The target is an HTH cro/C1-type domain-containing protein.

Target sequence: MRNKLIDKAIGMVGSQQKLAEICNVKQPSVWAWLHGKKKPSATSAKRIELATNGAIQANKLRPDLHEIFGEV

Starting antibody Fv, with heavy (HC) and light (LC) chains each numbered sequentially: VH: EVQLVESGGGLVQPGGSLRLSCAASGFTISNEQIHWVRQAPGKGLEWVAYIFPKWGIISYADSVKGRFTISADTSKNTAYLQMNSLRAEDTAVYYCARLWTGNYRRYSRAYWGQGTLVTVSS VL: DIQMTQSPSSLSASVGDRVTITCRASQSTNLPPAWYQQKPGKAPKLLIYSDSNLQSGVPSRFSGSRSGTDFTLTISSLQPEDFATYYCQQSYFFIVTFGQGTKVEIK

Nothing was tested at the bench, so every structure and every effect on binding here is a model's prediction.

The first round changed HC Ile57 to Asn and HC Gly102 to Thr, and predicted affinity decreased. Ile57 had rested against the target's Arg47, while Gly102 only grazed its Asn53. The variant could not be placed reliably on the target, so its contacts were unknown. Losing a greasy side chain or stiffening a loop could each have been responsible.

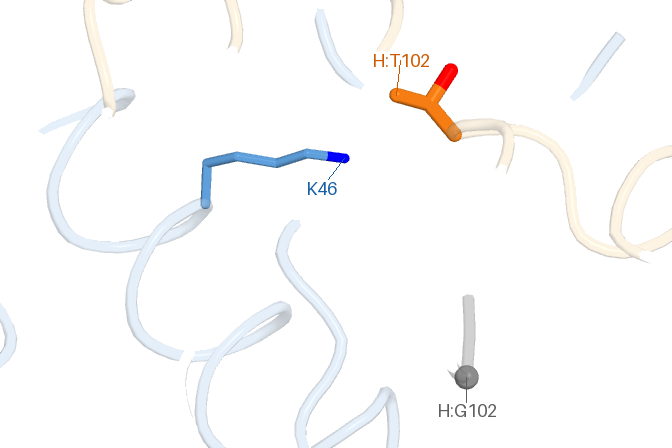
HC Gly102 to Thr, overlaid on the earlier pose near target Lys46, with the old side chain gray, the new one orange and target residues blue. Here and below, any dashes link polar atoms that lie close in one sampled model; some don't hold up in repeat predictions, and the text doesn't count them.

It seemed from the model that HC Trp55 to Ser with LC Phe94 to Leu left affinity lower. Trp55 had covered the target's Ala42, Thr43, Lys46, Ile68 and Phe69, and Phe94 had lain against its Ile22, Arg47, Leu50 and Ala51. Again no dependable pose emerged. Shrinking both aromatics probably removed much buried surface, though their shares could not be separated.

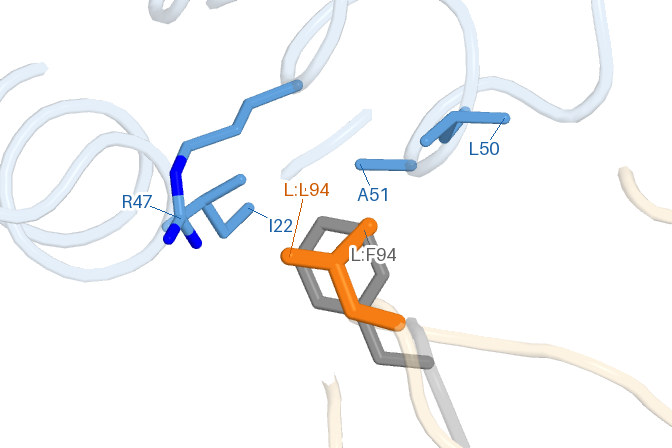
LC Phe94 to Leu, with target Ile22, Arg47, Leu50 and Ala51.

Binding was evaluated for HC Phe52 to Met with LC Asn30 to Gly, which by prediction neither helped nor hurt. Methionine, flexible and hydrophobic, met the target's Lys46 and Leu50 just as the ring had. Gly30 gave up only a faint touch on target Met12. The starting design remained the baseline.

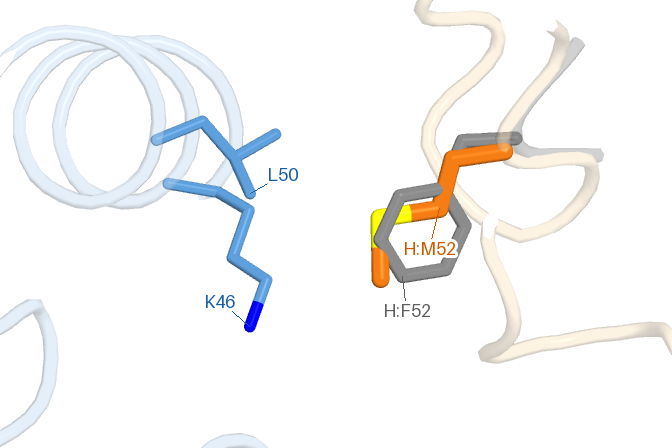
HC Phe52 to Met, with target Lys46 and Leu50.

After HC Trp55 to Asp alone, the binder was predicted to bind more loosely. The tryptophan's broad contact gave way to an uncertain pose. An acid might look attractive near the target's Lys46, but aspartate is short and costly to strip of water, and presumably could not replace a ring on this largely nonpolar patch.

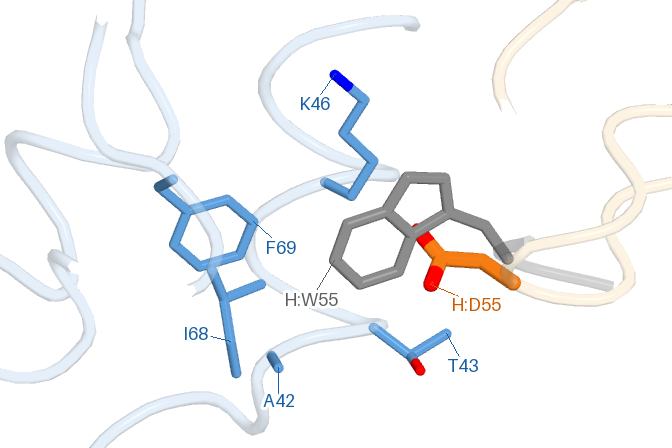
HC Trp55 to Asp, overlaid on the earlier pose with target Ala42, Thr43, Lys46, Ile68 and Phe69.

With HC Trp55 to Tyr and LC Asn30 to Gly, computed affinity decreased. Position 55 stayed aromatic, yet the model could not settle on a complex. Gly30 had appeared in a neutral pair earlier, which cast some suspicion on the smaller ring, but tyrosine had not been tested by itself.

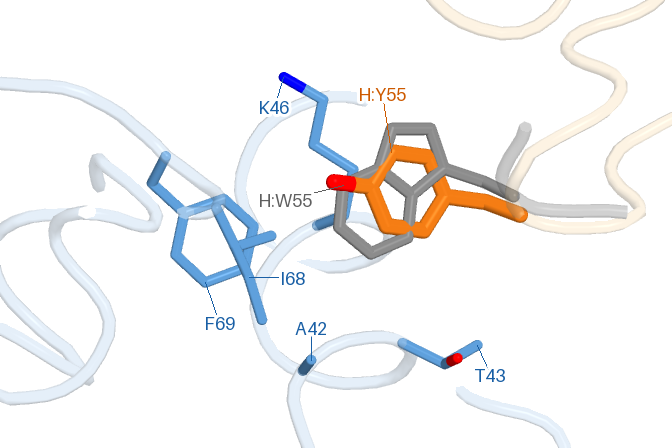
HC Trp55 to Tyr, with target Ala42, Thr43, Lys46, Ile68 and Phe69.

HC Gln33 to Glu with LC Ser91 to Gly appeared to leave predicted affinity higher. Gln33 had only skimmed the target's Leu50, whereas Glu33 packed against it and formed a salt bridge with target Lys46, despite the like charge of target Glu49 nearby. LC position 91 brushed target Asn53 before and after. Elsewhere, HC Tyr50, Ile57 and Arg105 gained contact with target Leu50, Lys46 and Phe69 respectively, while HC Phe52 left Leu50. The charge pairing was a plausible contributor, though neither mutation was isolated. Both entered the baseline.

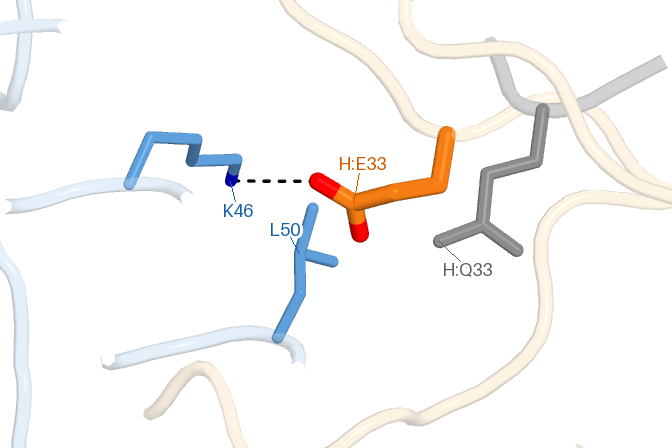
HC Gln33 to Glu, with target Lys46 and Leu50.

The next round evaluated LC Phe93 to Leu, which helped predicted binding greatly. Phe93 had touched the target's Val13, Lys18 and Ile22. Leucine let go of Lys18 but kept the hydrophobic pair and the backbone-to-backbone hydrogen bond with target Ala51, while LC Leu31 slipped off target Asn53. Since contacts were lost, the gain may have come from fit, with a compact, branched side chain nestling better between Val13 and Ile22. Leu93 was carried forward.

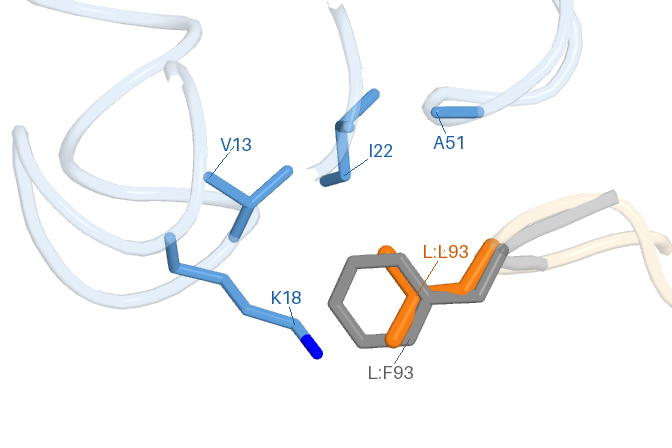
LC Phe93 to Leu, with target Val13, Lys18, Ile22 and Ala51.

After HC Ile34 to Met and LC Tyr92 to Phe, the binder was expected to bind far more loosely. Tyr92 had hydrogen-bonded to the backbone of target Met12, which Phe92, lacking a hydroxyl, merely grazed. HC position 34 had no lasting target contact in either form, but its neighbour Glu33 lost both the salt bridge and its hold on target Leu50. Methionine may have disturbed that loop from within, though either mutation could have contributed.

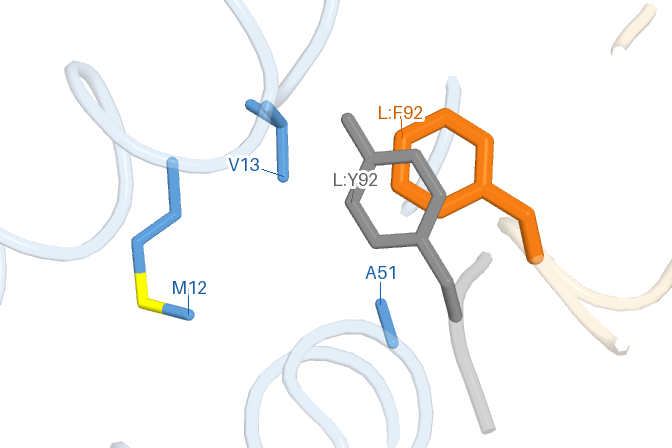
LC Tyr92 to Phe, with target Met12, Val13 and Ala51.

With HC Phe52 to His, HC Thr101 to Ser and LC Ser52 to Thr, expected affinity fell sharply. His52 lay against the target's Leu50, where Phe52 had lain against its Lys46. Position 101 remained marginal, and LC position 52 stayed clear of the target. The HC Glu33 salt bridge disappeared, and HC Tyr104 and Arg105 left target Gln57 and Gly70 respectively. A more polar ring might have unsettled the area around Lys46, but the combination obscured the cause.

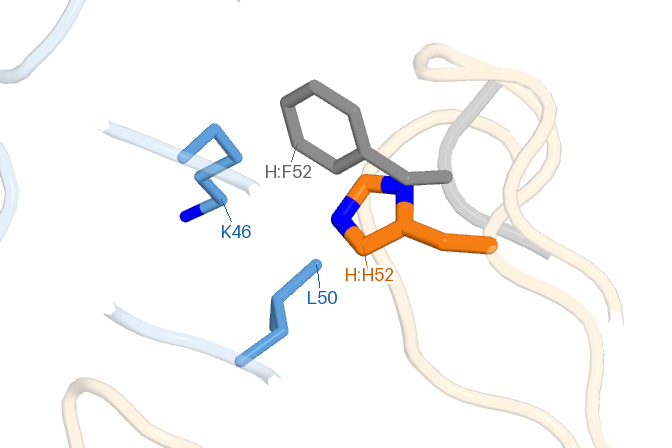
HC Phe52 to His, with target Lys46 and Leu50.

In the model, HC Arg105 to Phe with LC Tyr92 to Ile seemed to leave affinity much lower. Arginine had stretched along the target's Phe69 and Gly70, while the stiffer phenylalanine only skimmed its Asn59 and Glu71. Ile92 lost the hydrogen bond to target Met12 and made just glancing contact there and at Ala51 and Thr52. Both replacements were more hydrophobic, yet neither found a surface to settle against.

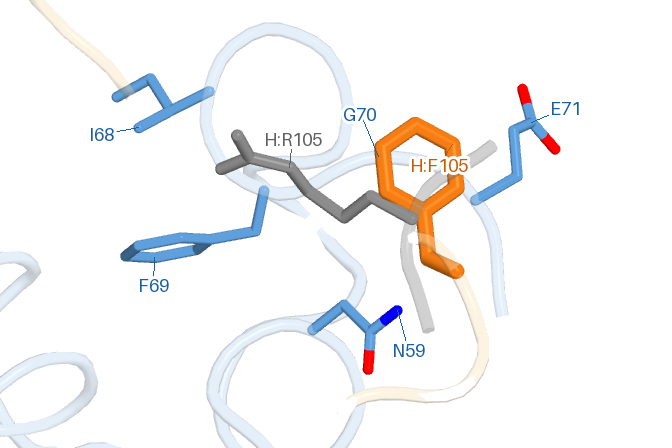
HC Arg105 to Phe, with target Asn59, Ile68, Phe69, Gly70 and Glu71.

HC Asn103 to Val was evaluated next and hurt predicted binding. Asparagine had hovered near the target's Lys46 and Glu49, and valine hovered near its Gly54 and Gln57 instead. More tellingly, HC Tyr104 came off Gln57 and HC Arg105 off target Gly70. Valine prefers extended backbone shapes, so it may have bent this loop, CDR-H3, away from a useful arrangement.

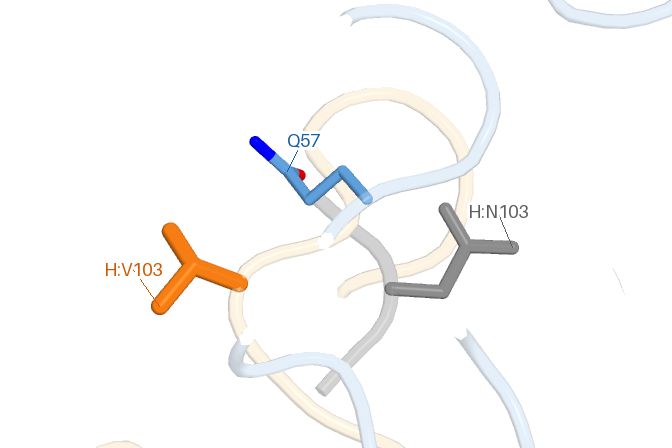
HC Asn103 to Val near target Gln57, with the old binder overlaid on the new pose.

After HC Tyr50 to Phe, HC Phe52 to Asp and HC Gly102 to Pro, the binder was predicted to hold on far more weakly. Position 50 loosened from the target's Leu50, and Asp52 scarcely reached its Lys46. Pro102 pressed on target Asn53, which glycine had only grazed, but LC Pro32 lost its backbone hydrogen bond to that residue. The HC Glu33 salt bridge also went. Lost hydrophobic cover and a constrained loop were both plausible causes.

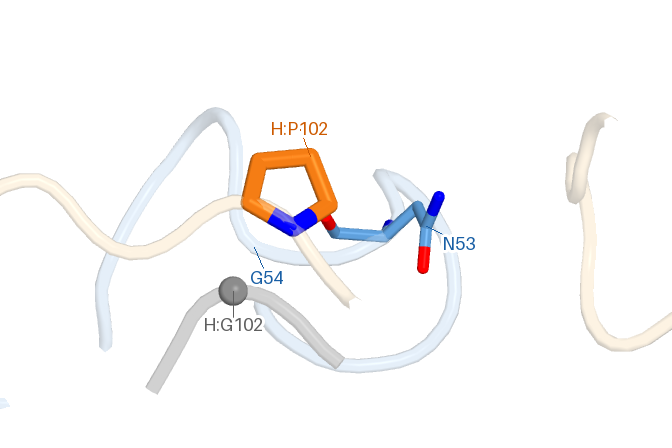
HC Gly102 to Pro, with target Asn53 and Gly54.

With HC Gly102 to Arg alone, computed affinity declined. Arginine packed against the target's Gly54, but the hydrogen bond from LC Pro32 to target Asn53 again broke. Threonine, proline and arginine at position 102 had now all appeared in variants predicted to be weaker, suggesting that glycine's small size or flexibility let the binder sit properly against this target loop.

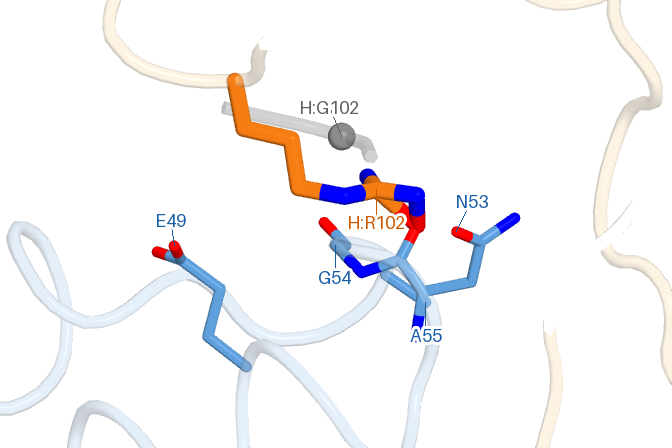
HC Gly102 to Arg, with target Glu49, Asn53, Gly54 and Ala55.

It appeared that LC Leu93 to Trp left modelled affinity far lower. Tryptophan kept the target's Val13 and the bond to its Ala51, but traded Ile22 for Lys18. LC Pro32 lost its hydrogen bond, and HC Arg106 came near the like-charged target Lys46. Leucine had now outperformed both phenylalanine and tryptophan, which suggested that bulky rings fitted poorly here and shifted the surrounding interface.

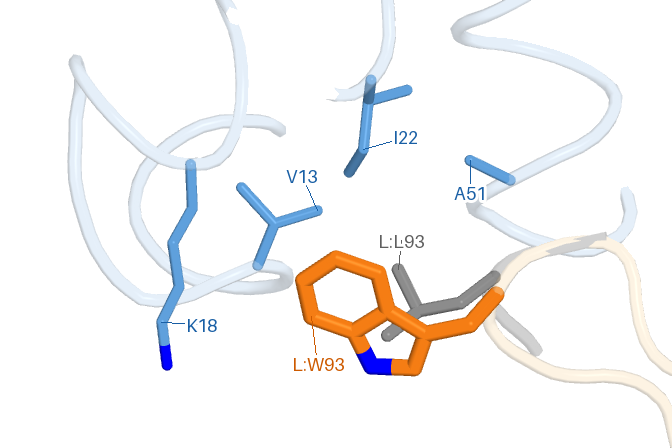
LC Leu93 to Trp, with target Val13, Lys18, Ile22 and Ala51.

Binding was then evaluated for HC Trp55 to Tyr, LC Pro33 to Val and LC Tyr92 to Phe, which together were predicted to help. Tyr55 kept the target's Thr43 and Lys46, gave up its Ala42, Ile68 and Phe69, and gained a hydrogen bond, involving backbone, with its Arg47. Phe92 exchanged the bond to target Met12 for nonpolar contact with Val13. LC position 33 had no sustained target contact, so any effect was presumably through loop shape. HC Phe52 regained target Leu50, while the HC Glu33 salt bridge was lost.

Tyr55 and Phe92 had each appeared in unfavorable combinations, so their value probably depended on the surrounding sequence, and no single mutation could claim the gain. All three joined the baseline.

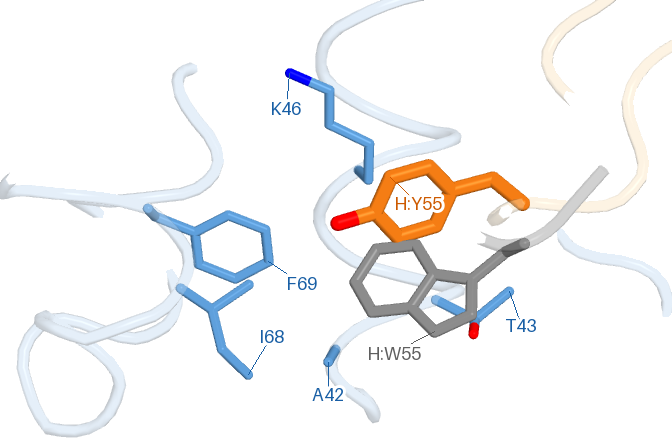
HC Trp55 to Tyr, with target Ala42, Thr43, Lys46, Ile68 and Phe69.

After HC Tyr55 to His and LC Phe94 to Tyr, the binder was predicted to bind less tightly. His55 preserved the tyrosine's contacts. Tyr94 kept its packing and added hydrogen bonds to the backbone of target Ile22 and Arg47. The contacts therefore did not explain the decline, although burying polar groups can cost more than their new bonds repay.

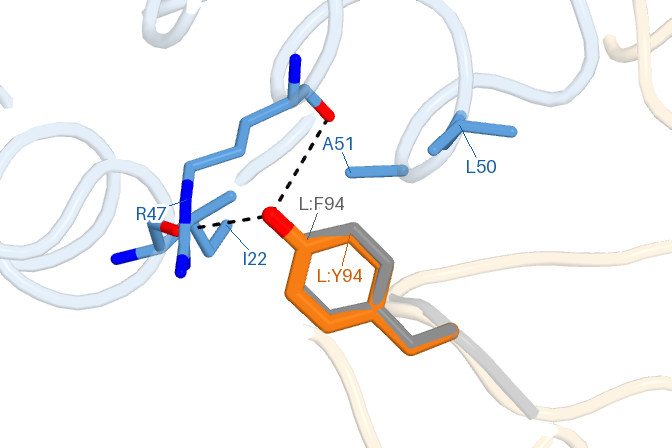
LC Phe94 to Tyr, with target Ile22, Arg47, Leu50 and Ala51.

With HC Tyr50 to Leu, HC Asn103 to Asp and LC Pro32 to Arg, predicted affinity dropped steeply. Both HC positions lost what light contact they had. Pro32 had lain along the target's Asn53, Gly54 and Ala55, whereas arginine touched only Asn53 and lacked the backbone hydrogen bond. HC Thr101 picked up a bond to Asn53, but LC Leu31 left target Met12 and Thr52, and HC Phe52 left target Lys46. Proline's rigid ring may have held its loop in register, though the mutations were not separated.

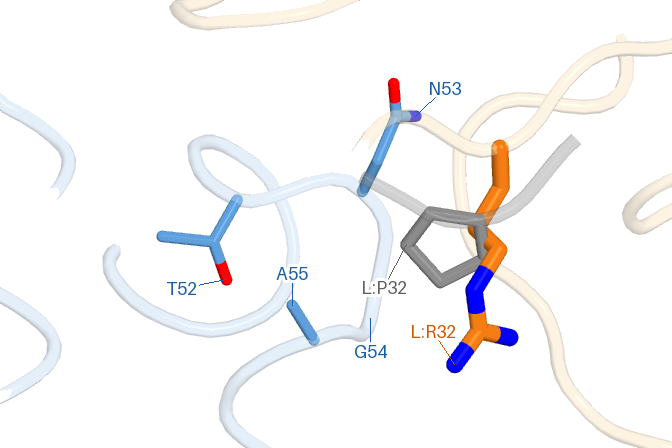
LC Pro32 to Arg, with target Thr52, Asn53, Gly54 and Ala55.

The best design was thus the baseline from round 15, confidently posed and predicted to bind far better than the start. It carried HC Gln33 to Glu and Trp55 to Tyr, and LC Pro33 to Val, Ser91 to Gly, Tyr92 to Phe and Phe93 to Leu.

Final sequence: VH: EVQLVESGGGLVQPGGSLRLSCAASGFTISNEEIHWVRQAPGKGLEWVAYIFPKYGIISYADSVKGRFTISADTSKNTAYLQMNSLRAEDTAVYYCARLWTGNYRRYSRAYWGQGTLVTVSS VL: DIQMTQSPSSLSASVGDRVTITCRASQSTNLPVAWYQQKPGKAPKLLIYSDSNLQSGVPSRFSGSRSGTDFTLTISSLQPEDFATYYCQQGFLFIVTFGQGTKVEIK

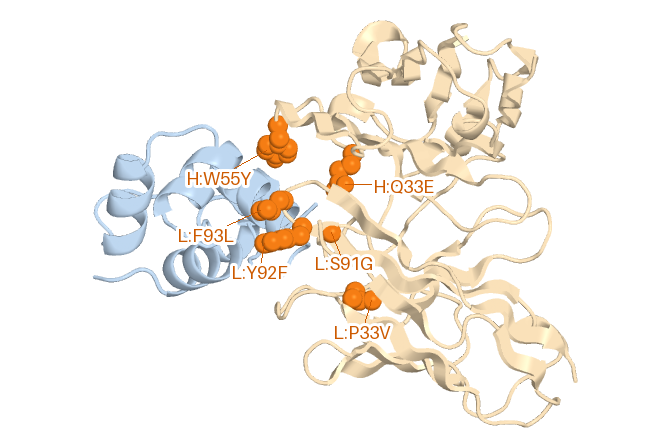
The final complex, with the target pale blue, the binder pale orange and side chains that differ from the start as orange spheres.

The predictions favored a binder that covered the target's Val13, Ile22, Leu50 and Ala51 with well-fitted nonpolar side chains: phenylalanine at LC 92 and 94 and, most clearly, leucine at LC 93. Along target Thr43, Lys46 and Arg47, they favored an aromatic at HC 55, a hydrophobic residue at HC 52 and isoleucine at HC 57. HC Glu33 was retained, but its salt bridge proved dispensable in the model. Around target Met12 and Thr52 to Ala55, they favored keeping LC Leu31 and Pro32, with HC Gly102 and Asn103 apparently helping to seat the loops, and HC Tyr104 and Arg105 reaching target Gln57 and Glu71.

They argued against bulky rings at LC 93, small polar residues at HC 55 and added side chains at HC 102, and more tentatively against polar groups at HC 52 or LC 94. A new contact counted for little in these predictions when it disturbed the fit of its neighbours.